Student: The target is a bacterial peroxiredoxin: MRKKKIIDGNKVSLQGIIVPADWDHKGNVVAYTLSTFDEKEYRIDPESENPSVVKFIGEKVFINGILIKKEHKSYLFVDTIWSF
The starting nanobody, numbered sequentially along its chain: QVQLVESGGGSVQAGGSLRLSCAASGSTISSYPMGWFRQAPGKEREGVAALLPSGGITYYANSVKGRFTVSLDNAKNTVYLQMNSLKPEDTALYYCAAASARYGSFKNDDDWDYWGQGTQVTVSA

A model of the two together, with the target as the first chain:
Amino acid sequence: MRKKKIIDGNKVSLQGIIVPADWDHKGNVVAYTLSTFDEKEYRIDPESENPSVVKFIGEKVFINGILIKKEHKSYLFVDTIWSF
Amino acid sequence: QVQLVESGGGSVQAGGSLRLSCAASGSTISSYPMGWFRQAPGKEREGVAALLPSGGITYYANSVKGRFTVSLDNAKNTVYLQMNSLKPEDTALYYCAAASARYGSFKNDDDWDYWGQGTQVTVSA
């Protein structure tokens, strides 16, 4: 059973490009970032990556989501993603 | 489930303005991506402008950027397209559309689930 999203989070609407952020020792992508057009970066919450984020890599996107804290780090939980 | 009705089309001379309205019923439109499309005779239908859910983010085609503004009135469940500095090239049948999915592409007609019947805009030289 998946955990329900809990927590203090700020709703945000952002525009940018989804890019890979981290790789494992085998070269597999293990994290993604939204790089916004105003040059900010938001790490994507892994629990919100499926099904959509991977297929938008490299595309210009609009995202509605929630900024949440997990273990002293901030993540963007993607709710809605549309390419334009 | 959602019904969309466009209005506000008509004839205007180049340089003029029109405001199109899209009244929705059946569901609250602030939960859906909303967009305006247009199709001129003999041409493919093209996206013109769009809003994300909650109305925070907008998209405009390059051909209309700076001249057209999309907006949402939640109380009236209505989306508007304010069209300024109109050109003969803007002559087309204008459609309002809504999508139900949280993922998609504004450019892809297949990602839009609900469509109005269209309202004609004619711009004379």
């Amino acid at each position: 059973m998946r955990k329900k999203k809990i927590i203090d989070g700020n709703k945000v609407s952002l525009q940018g490009i989804i890019v890979p952020a981290d790789w494992d020792h085998k070269g597999n992508v293990v994290a993604y970032t939204l790089s916004t057009f105003d040059e900010k970066e938001y790490r994507i919450d892994p629990e919100s990556e499926n099904p959509s984020v991977v297929k938008f890599i490299g595309e210009k996107v609009f995202i509605n989501g929630i900024l949440i804290k997990k273990e002293h780090k901030s993540y963007l939980f993607v709710d809605t993603i549309w390419s334009f | 489930q959602v019904q969309l009705v466009e209005s506000g089309g008509g004839s205007v001379q180049a340089g003029g303005s029109l405001r199109l309205s899209c009244a929705a019923s059946g569901s609250t439109i602030s939960s859906y991506p909303m967009g305006w499309f247009r199709q001129a005779p003999g041409k493919e239908r093209e996206g013109v402008a769009a809003l994300l859910p909650s109305g925070g983010i907008t998209y405009y085609a390059n051909s209309v950027k700076g001249r057209f503004t999309v907006s949402l009135d939640n109380a009236k469940n209505t989306v508007y397209l304010q069209m300024n500095s109109l050109k003969p090239e803007d002559t087309a049948l204008y459609y309002c559309a809504a999508a139900s999915a949280r993922y998609g592409s504004f450019k892809n007609d297949d990602d839009w689930d609900y469509w109005g019947q269209g309202t004609q805009v004619t711009v004379s030289a």

Tutor: Structures and outcomes here are all computed, not measured, with effects on binding judged from models of the complex.

Student: The first mutant has Y to E at position 103 and K to R at 107, both in CDR3. What happens?

Tutor: Y103 lies against the target's P51, S52 and I81, while K107 only grazes its F84. Predicted affinity is higher, so this becomes the incumbent. E103 meets the target's P51 and F56 and forms a salt bridge with K55, and R107 rests on F84 and hydrogen-bonds to its backbone. The binder's R102 also gains a bond to the target's N50 backbone. Either replacement could be responsible.

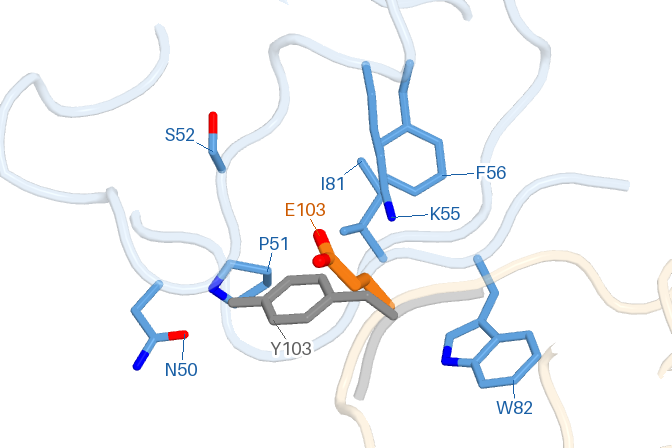
Y to E at position 103 near the target's P51, K55 and F56, with the old side chain gray, the new one orange and target residues blue. Only one of the repeated predictions is pictured each time, with dashes for its possible hydrogen bonds; the description keeps to bonds found in a majority of the models.

Student: What about G to Q at position 55, in CDR2?

Tutor: This glycine has no stable contact with the target. Predicted affinity is about the same, and the incumbent stays. Q55 hydrogen-bonds to the target's S13 and touches N64, but such polar contacts may only repay the cost of displacing water.

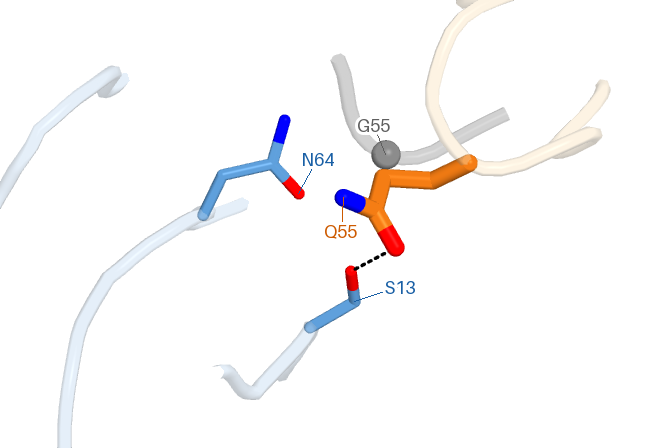
G to Q at position 55, with the target's S13 and N64.

Student: And G to T at position 104, in CDR3?

Tutor: G104 makes backbone hydrogen bonds with the target's strand at I81 and S83. Predicted affinity decreases sharply. No reliable binding arrangement emerges, so I can only infer that threonine crowds the paired backbones.

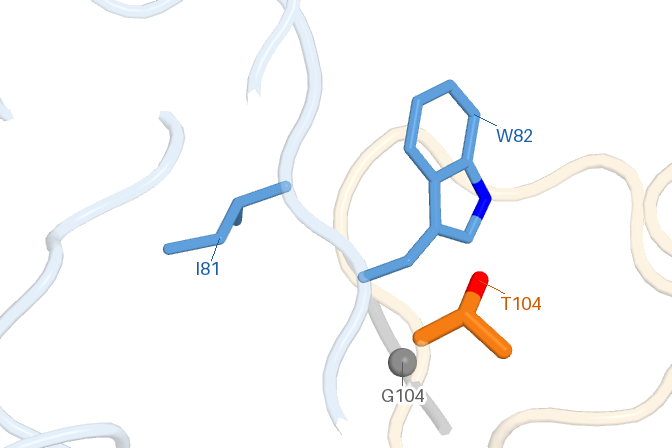
G to T at position 104, with the target's I81 and W82.

Student: How does G to V at position 104 fare?

Tutor: In place of that same strand-pairing glycine, valine is expected to hurt badly. The model again cannot place the binder with confidence. Valine and threonine both branch close to the backbone, so shape may matter more than polarity.

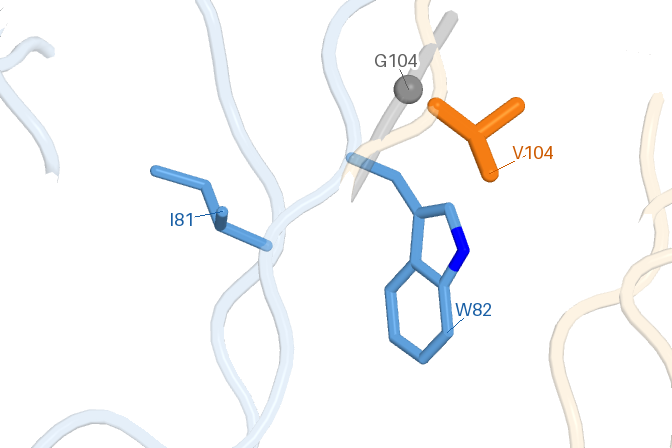
G to V at position 104, beside the target's I81 and W82.

Student: Then G to S at position 104?

Tutor: Serine is a smaller addition where glycine meets the target's I81 and S83. It is predicted to destabilize the complex greatly, and leaves the docking uncertain. Branching alone therefore cannot be the explanation.

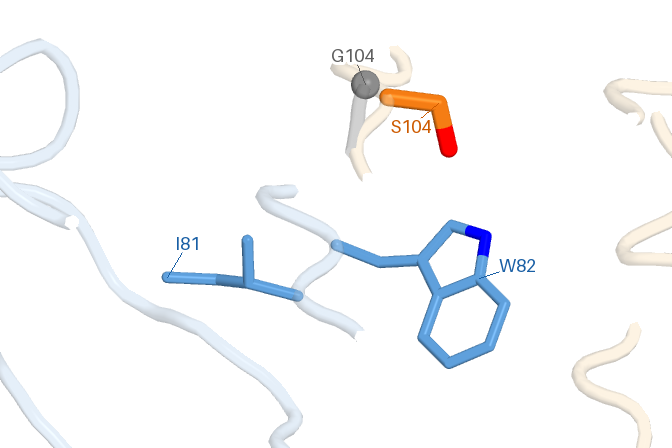
G to S at position 104, near the target's I81 and W82.

Student: What of A to I at position 101 with D to F at 111?

Tutor: Both sit in CDR3, where A101 brushes the target's W82 and D111 leans on it. Predicted affinity is much lower, so neither is kept. I101 still only brushes W82, and F111 lies against it. These contacts don't explain the loss or show which replacement causes it.

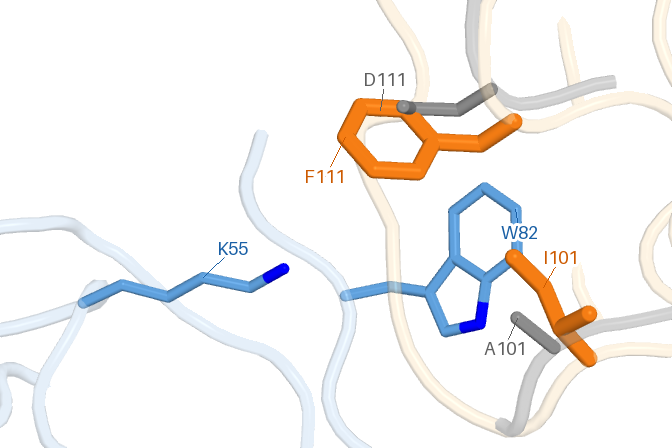
A to I at position 101 and D to F at 111, with the target's K55 and W82.

Student: What does G to N at position 104 do?

Tutor: Glycine's backbone bonds to the target's I81 and S83 are again at stake. The replacement is predicted to diminish binding severely, with no trustworthy model of the complex. Asparagine often tolerates backbone angles typical of glycine, so lack of room seems a plausible cause.

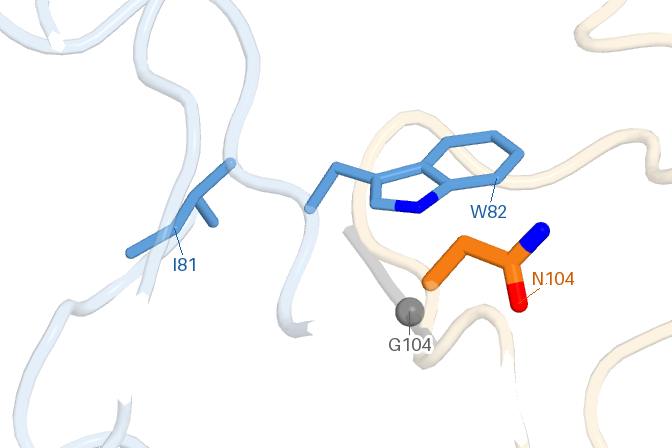
G to N at position 104, with the target's I81 and W82.

Student: And R to N at position 102?

Tutor: This CDR3 arginine forms a salt bridge with the target's D79, touches P51, and hydrogen-bonds to the backbones of N50, D79 and I81. Predicted affinity hardly changes, and the incumbent keeps arginine. N102 retains just the P51 contact and the backbone pairing with I81, suggesting that the salt bridge adds little.

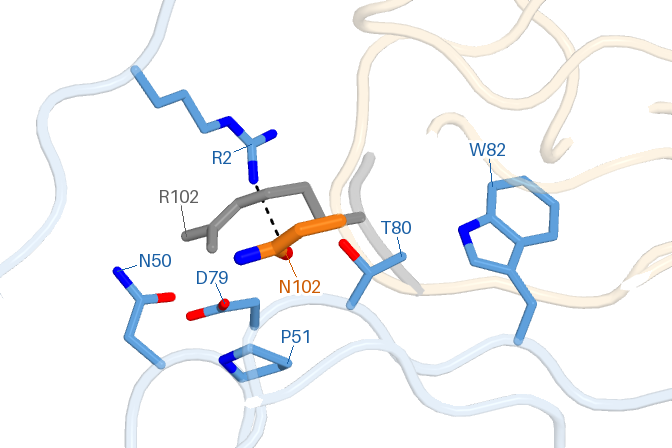
R to N at position 102, with the target's N50, P51 and D79.

Student: How about I to A at position 57, in CDR2?

Tutor: I57 rests against the target's S13 and F62. Predicted affinity increases, giving a new incumbent. A57 keeps those contacts and adds backbone hydrogen bonds to the target's S13 and N64. The binder's A50 now reaches the target's F62, and its L52 reaches I63 and N64, although its F106 leaves W82. The smaller side chain probably lets CDR2 settle closer.

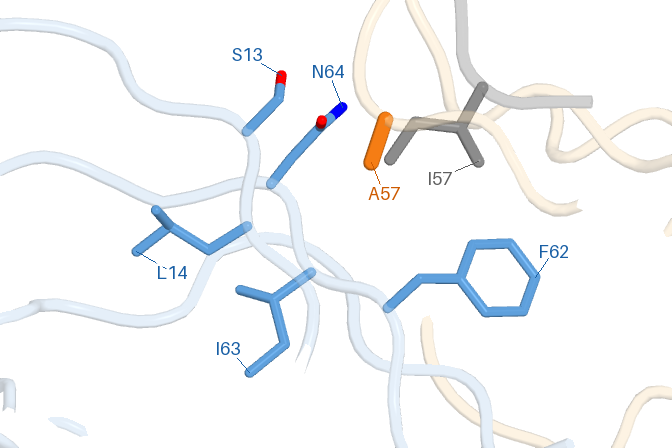
I to A at position 57, with the target's S13, F62 and N64.

Student: What happens with G to A at position 104?

Tutor: This adds only a methyl group to the residue pairing with the target's I81 and S83. It is expected to hurt a great deal. A104 preserves the pairing and touches the target's W82, but the binder's A50 and L52 lose their recently gained contacts. Even a methyl may shift the binder, consistent with this position having no room for a side chain.

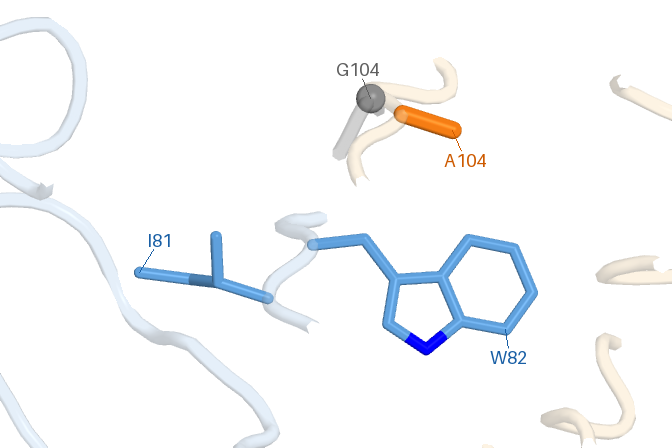
G to A at position 104, beside the target's I81 and W82.

Student: And L to G at position 52 with G to I at 56?

Tutor: In CDR2, L52 contacts the target's F62, I63, N64, T80 and W82, while G56 skims S13 and N64. The pair is predicted to destabilize the complex and is dropped. G52 scarcely reaches F62, and I56 lies on S13. The binder's F106 regains W82, but its P53 and A57 lose backbone bonds to N64 and S13, respectively. Either lost packing or new bulk could unseat the loop.

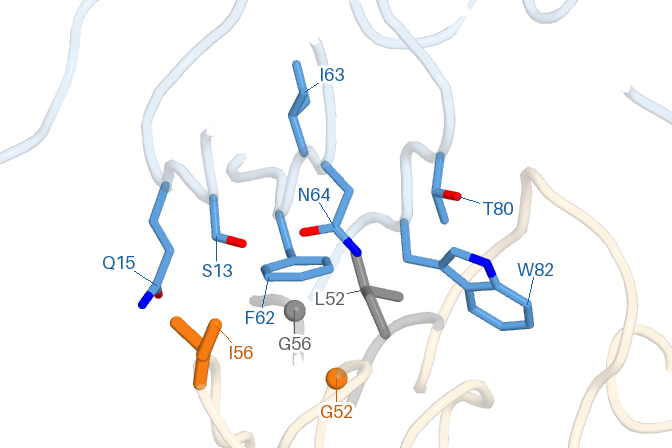
L to G at position 52 and G to I at 56, with the target's S13, F62 and N64.

Student: What about L to V at position 52?

Tutor: The leucine spans that broad target patch, from F62 across to W82. Valine is predicted to boost binding and joins the incumbent. V52 touches only F62. Elsewhere, the binder's Y32 meets the target's T80, and its S54 and A101 form backbone bonds with N64 and W82, respectively, while its A50 and P53 lose contacts. A shorter hydrophobic group may let the surrounding loops fit better.

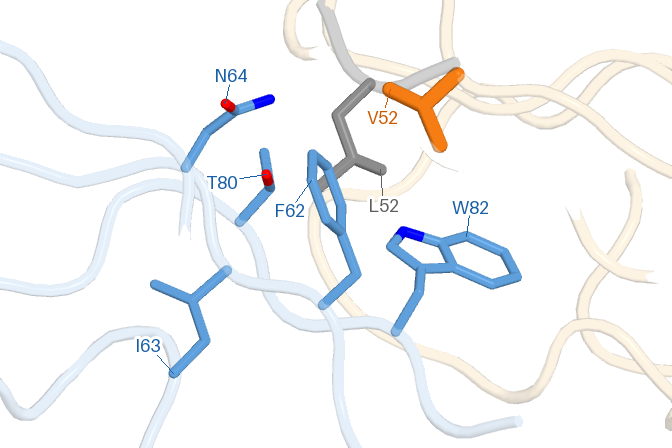
L to V at position 52, with the target's F62, N64, T80 and W82.

Student: Suppose we take A to P at position 57?

Tutor: In the incumbent, A57 sits against the target's F62. Predicted affinity is lower, so alanine stays. P57 reaches the target's Q15 and F84 as well as F62, but the binder's S54 loses its backbone bond to N64. Proline's rigid ring may distort CDR2.

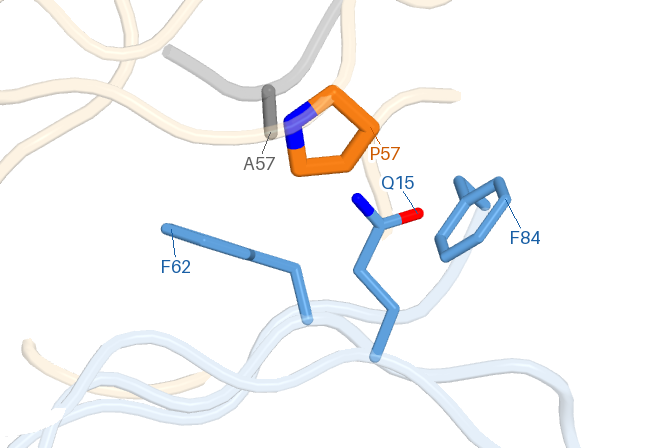
A to P at position 57, with the target's Q15, F62 and F84.

Student: How do R to K at position 102 and F to M at 106 fare together?

Tutor: R102 contacts the target's N50, P51, D79, T80 and I81. F106, also in CDR3, nestles among F62, W82, S83 and F84, and pairs with the S83 backbone. Predicted affinity decreases, and the incumbent stands. K102 keeps the D79 salt bridge but loses N50, while M106 keeps its backbone pairing but loses F62. Methionine may suit that aromatic patch less well, though the two effects cannot be separated.

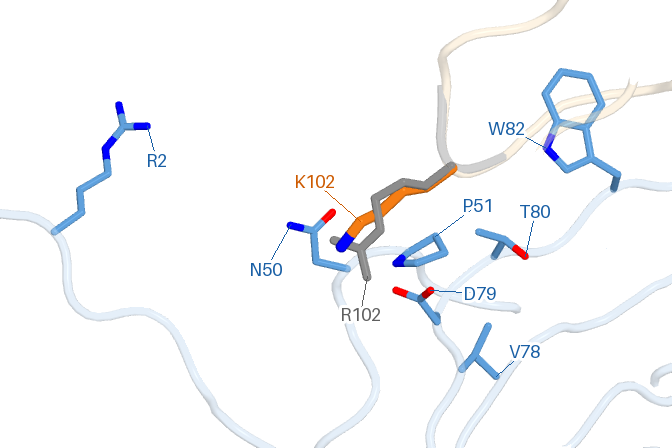
R to K at position 102, with the target's N50, P51, D79 and T80.

Student: And F to Y at position 106?

Tutor: The phenylalanine ring sits among the target's F62, W82 and F84. Adding a hydroxyl is predicted to diminish binding greatly. Y106 still touches W82 and F84 and pairs with S83, but loses F62. The binder's S54 and R107 also lose their bonds to the target's N64 and F84. The hydroxyl probably fits poorly in this nonpolar space.

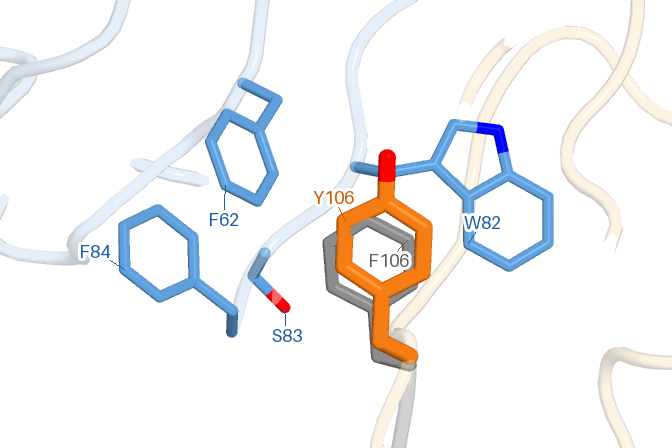
F to Y at position 106, with the target's F62, W82 and F84.

Student: What does E to Y at position 103 do?

Tutor: E103 touches the target's P51 and F56 and pairs its charge with K55. Restoring tyrosine is expected to hurt, so glutamate remains. Y103 contacts the target's P51, F56 and I81 without a salt bridge, and the binder's R102 loses its bond to N50. This isolates a benefit of glutamate, probably from its charge.

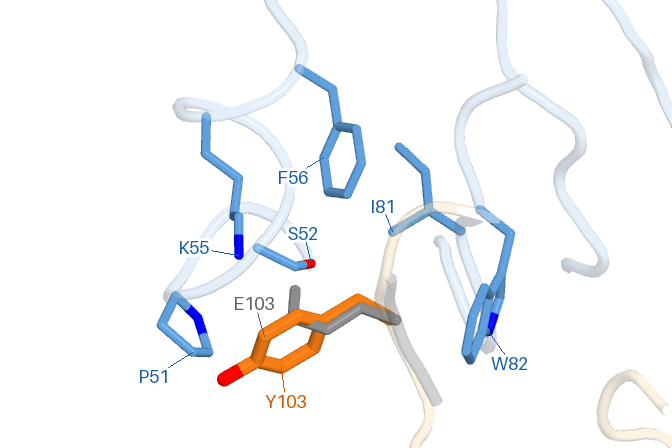
E to Y at position 103, with the target's P51, K55, F56 and I81.

Student: And E to V at position 103 with W to Q at 112?

Tutor: E103 holds the bridge to the target's K55, while W112, in CDR3, only grazes W82. Predicted affinity is far lower, and the mutant is set aside. V103 touches the target's P51, F56 and I81 but cannot form the bridge, and Q112 remains marginal. The lost charge likely contributes, but removing tryptophan might also disturb the loop's own structure.

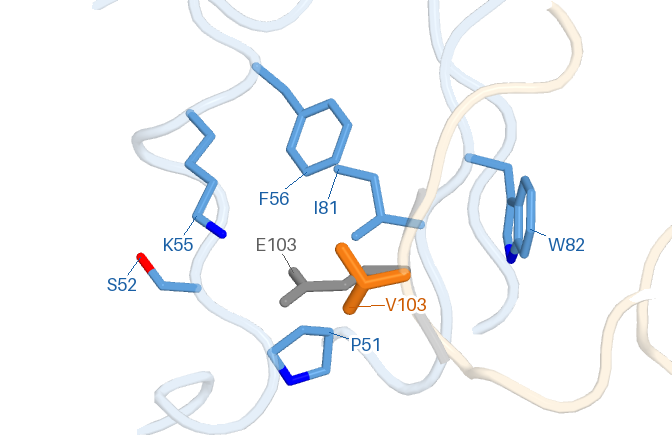
E to V at position 103, with the target's P51, K55, F56 and I81.

Student: Which design is best overall?

Tutor: The incumbent with V52, A57, E103 and R107, whose modelled interface is confident and whose predicted affinity is much higher than the starting nanobody's: QVQLVESGGGSVQAGGSLRLSCAASGSTISSYPMGWFRQAPGKEREGVAALVPSGGATYYANSVKGRFTVSLDNAKNTVYLQMNSLKPEDTALYYCAAASAREGSFRNDDDWDYWGQGTQVTVSA

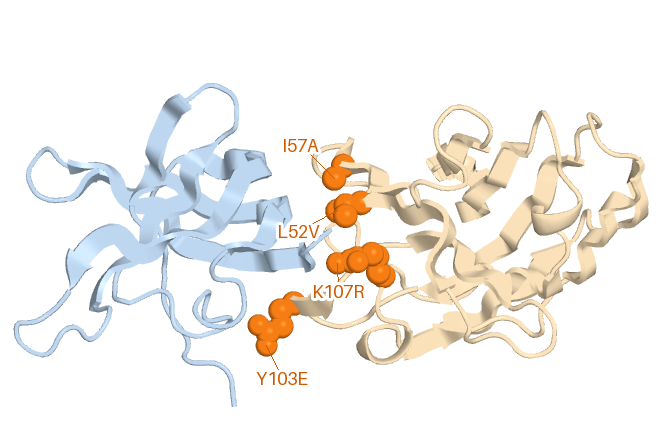
The whole final complex, with the target pale blue, the binder pale orange and side chains that differ from the start as orange spheres.

Student: So what does this target want from a binder?

Tutor: The predictions favor a CDR3 whose backbone pairs with the target's I81 and S83 through binder positions 102, 104 and 106. They favor glycine at 104, phenylalanine at 106 among the target's aromatic rings, and glutamate at 103 facing its K55. Position 102 accepts asparagine as well as arginine. Arginine at 107 meets the target's F84, though its separate contribution is untested. In CDR2, compact hydrophobic residues do best against the target's F62: valine at 52 and alanine at 57.

The predictions argue against every side chain tried at 104, tyrosine at 106, proline at 57 and giving up the charge at 103. They also caution against simply adding bulk around the target's W82, or assuming that more contacts make a better design.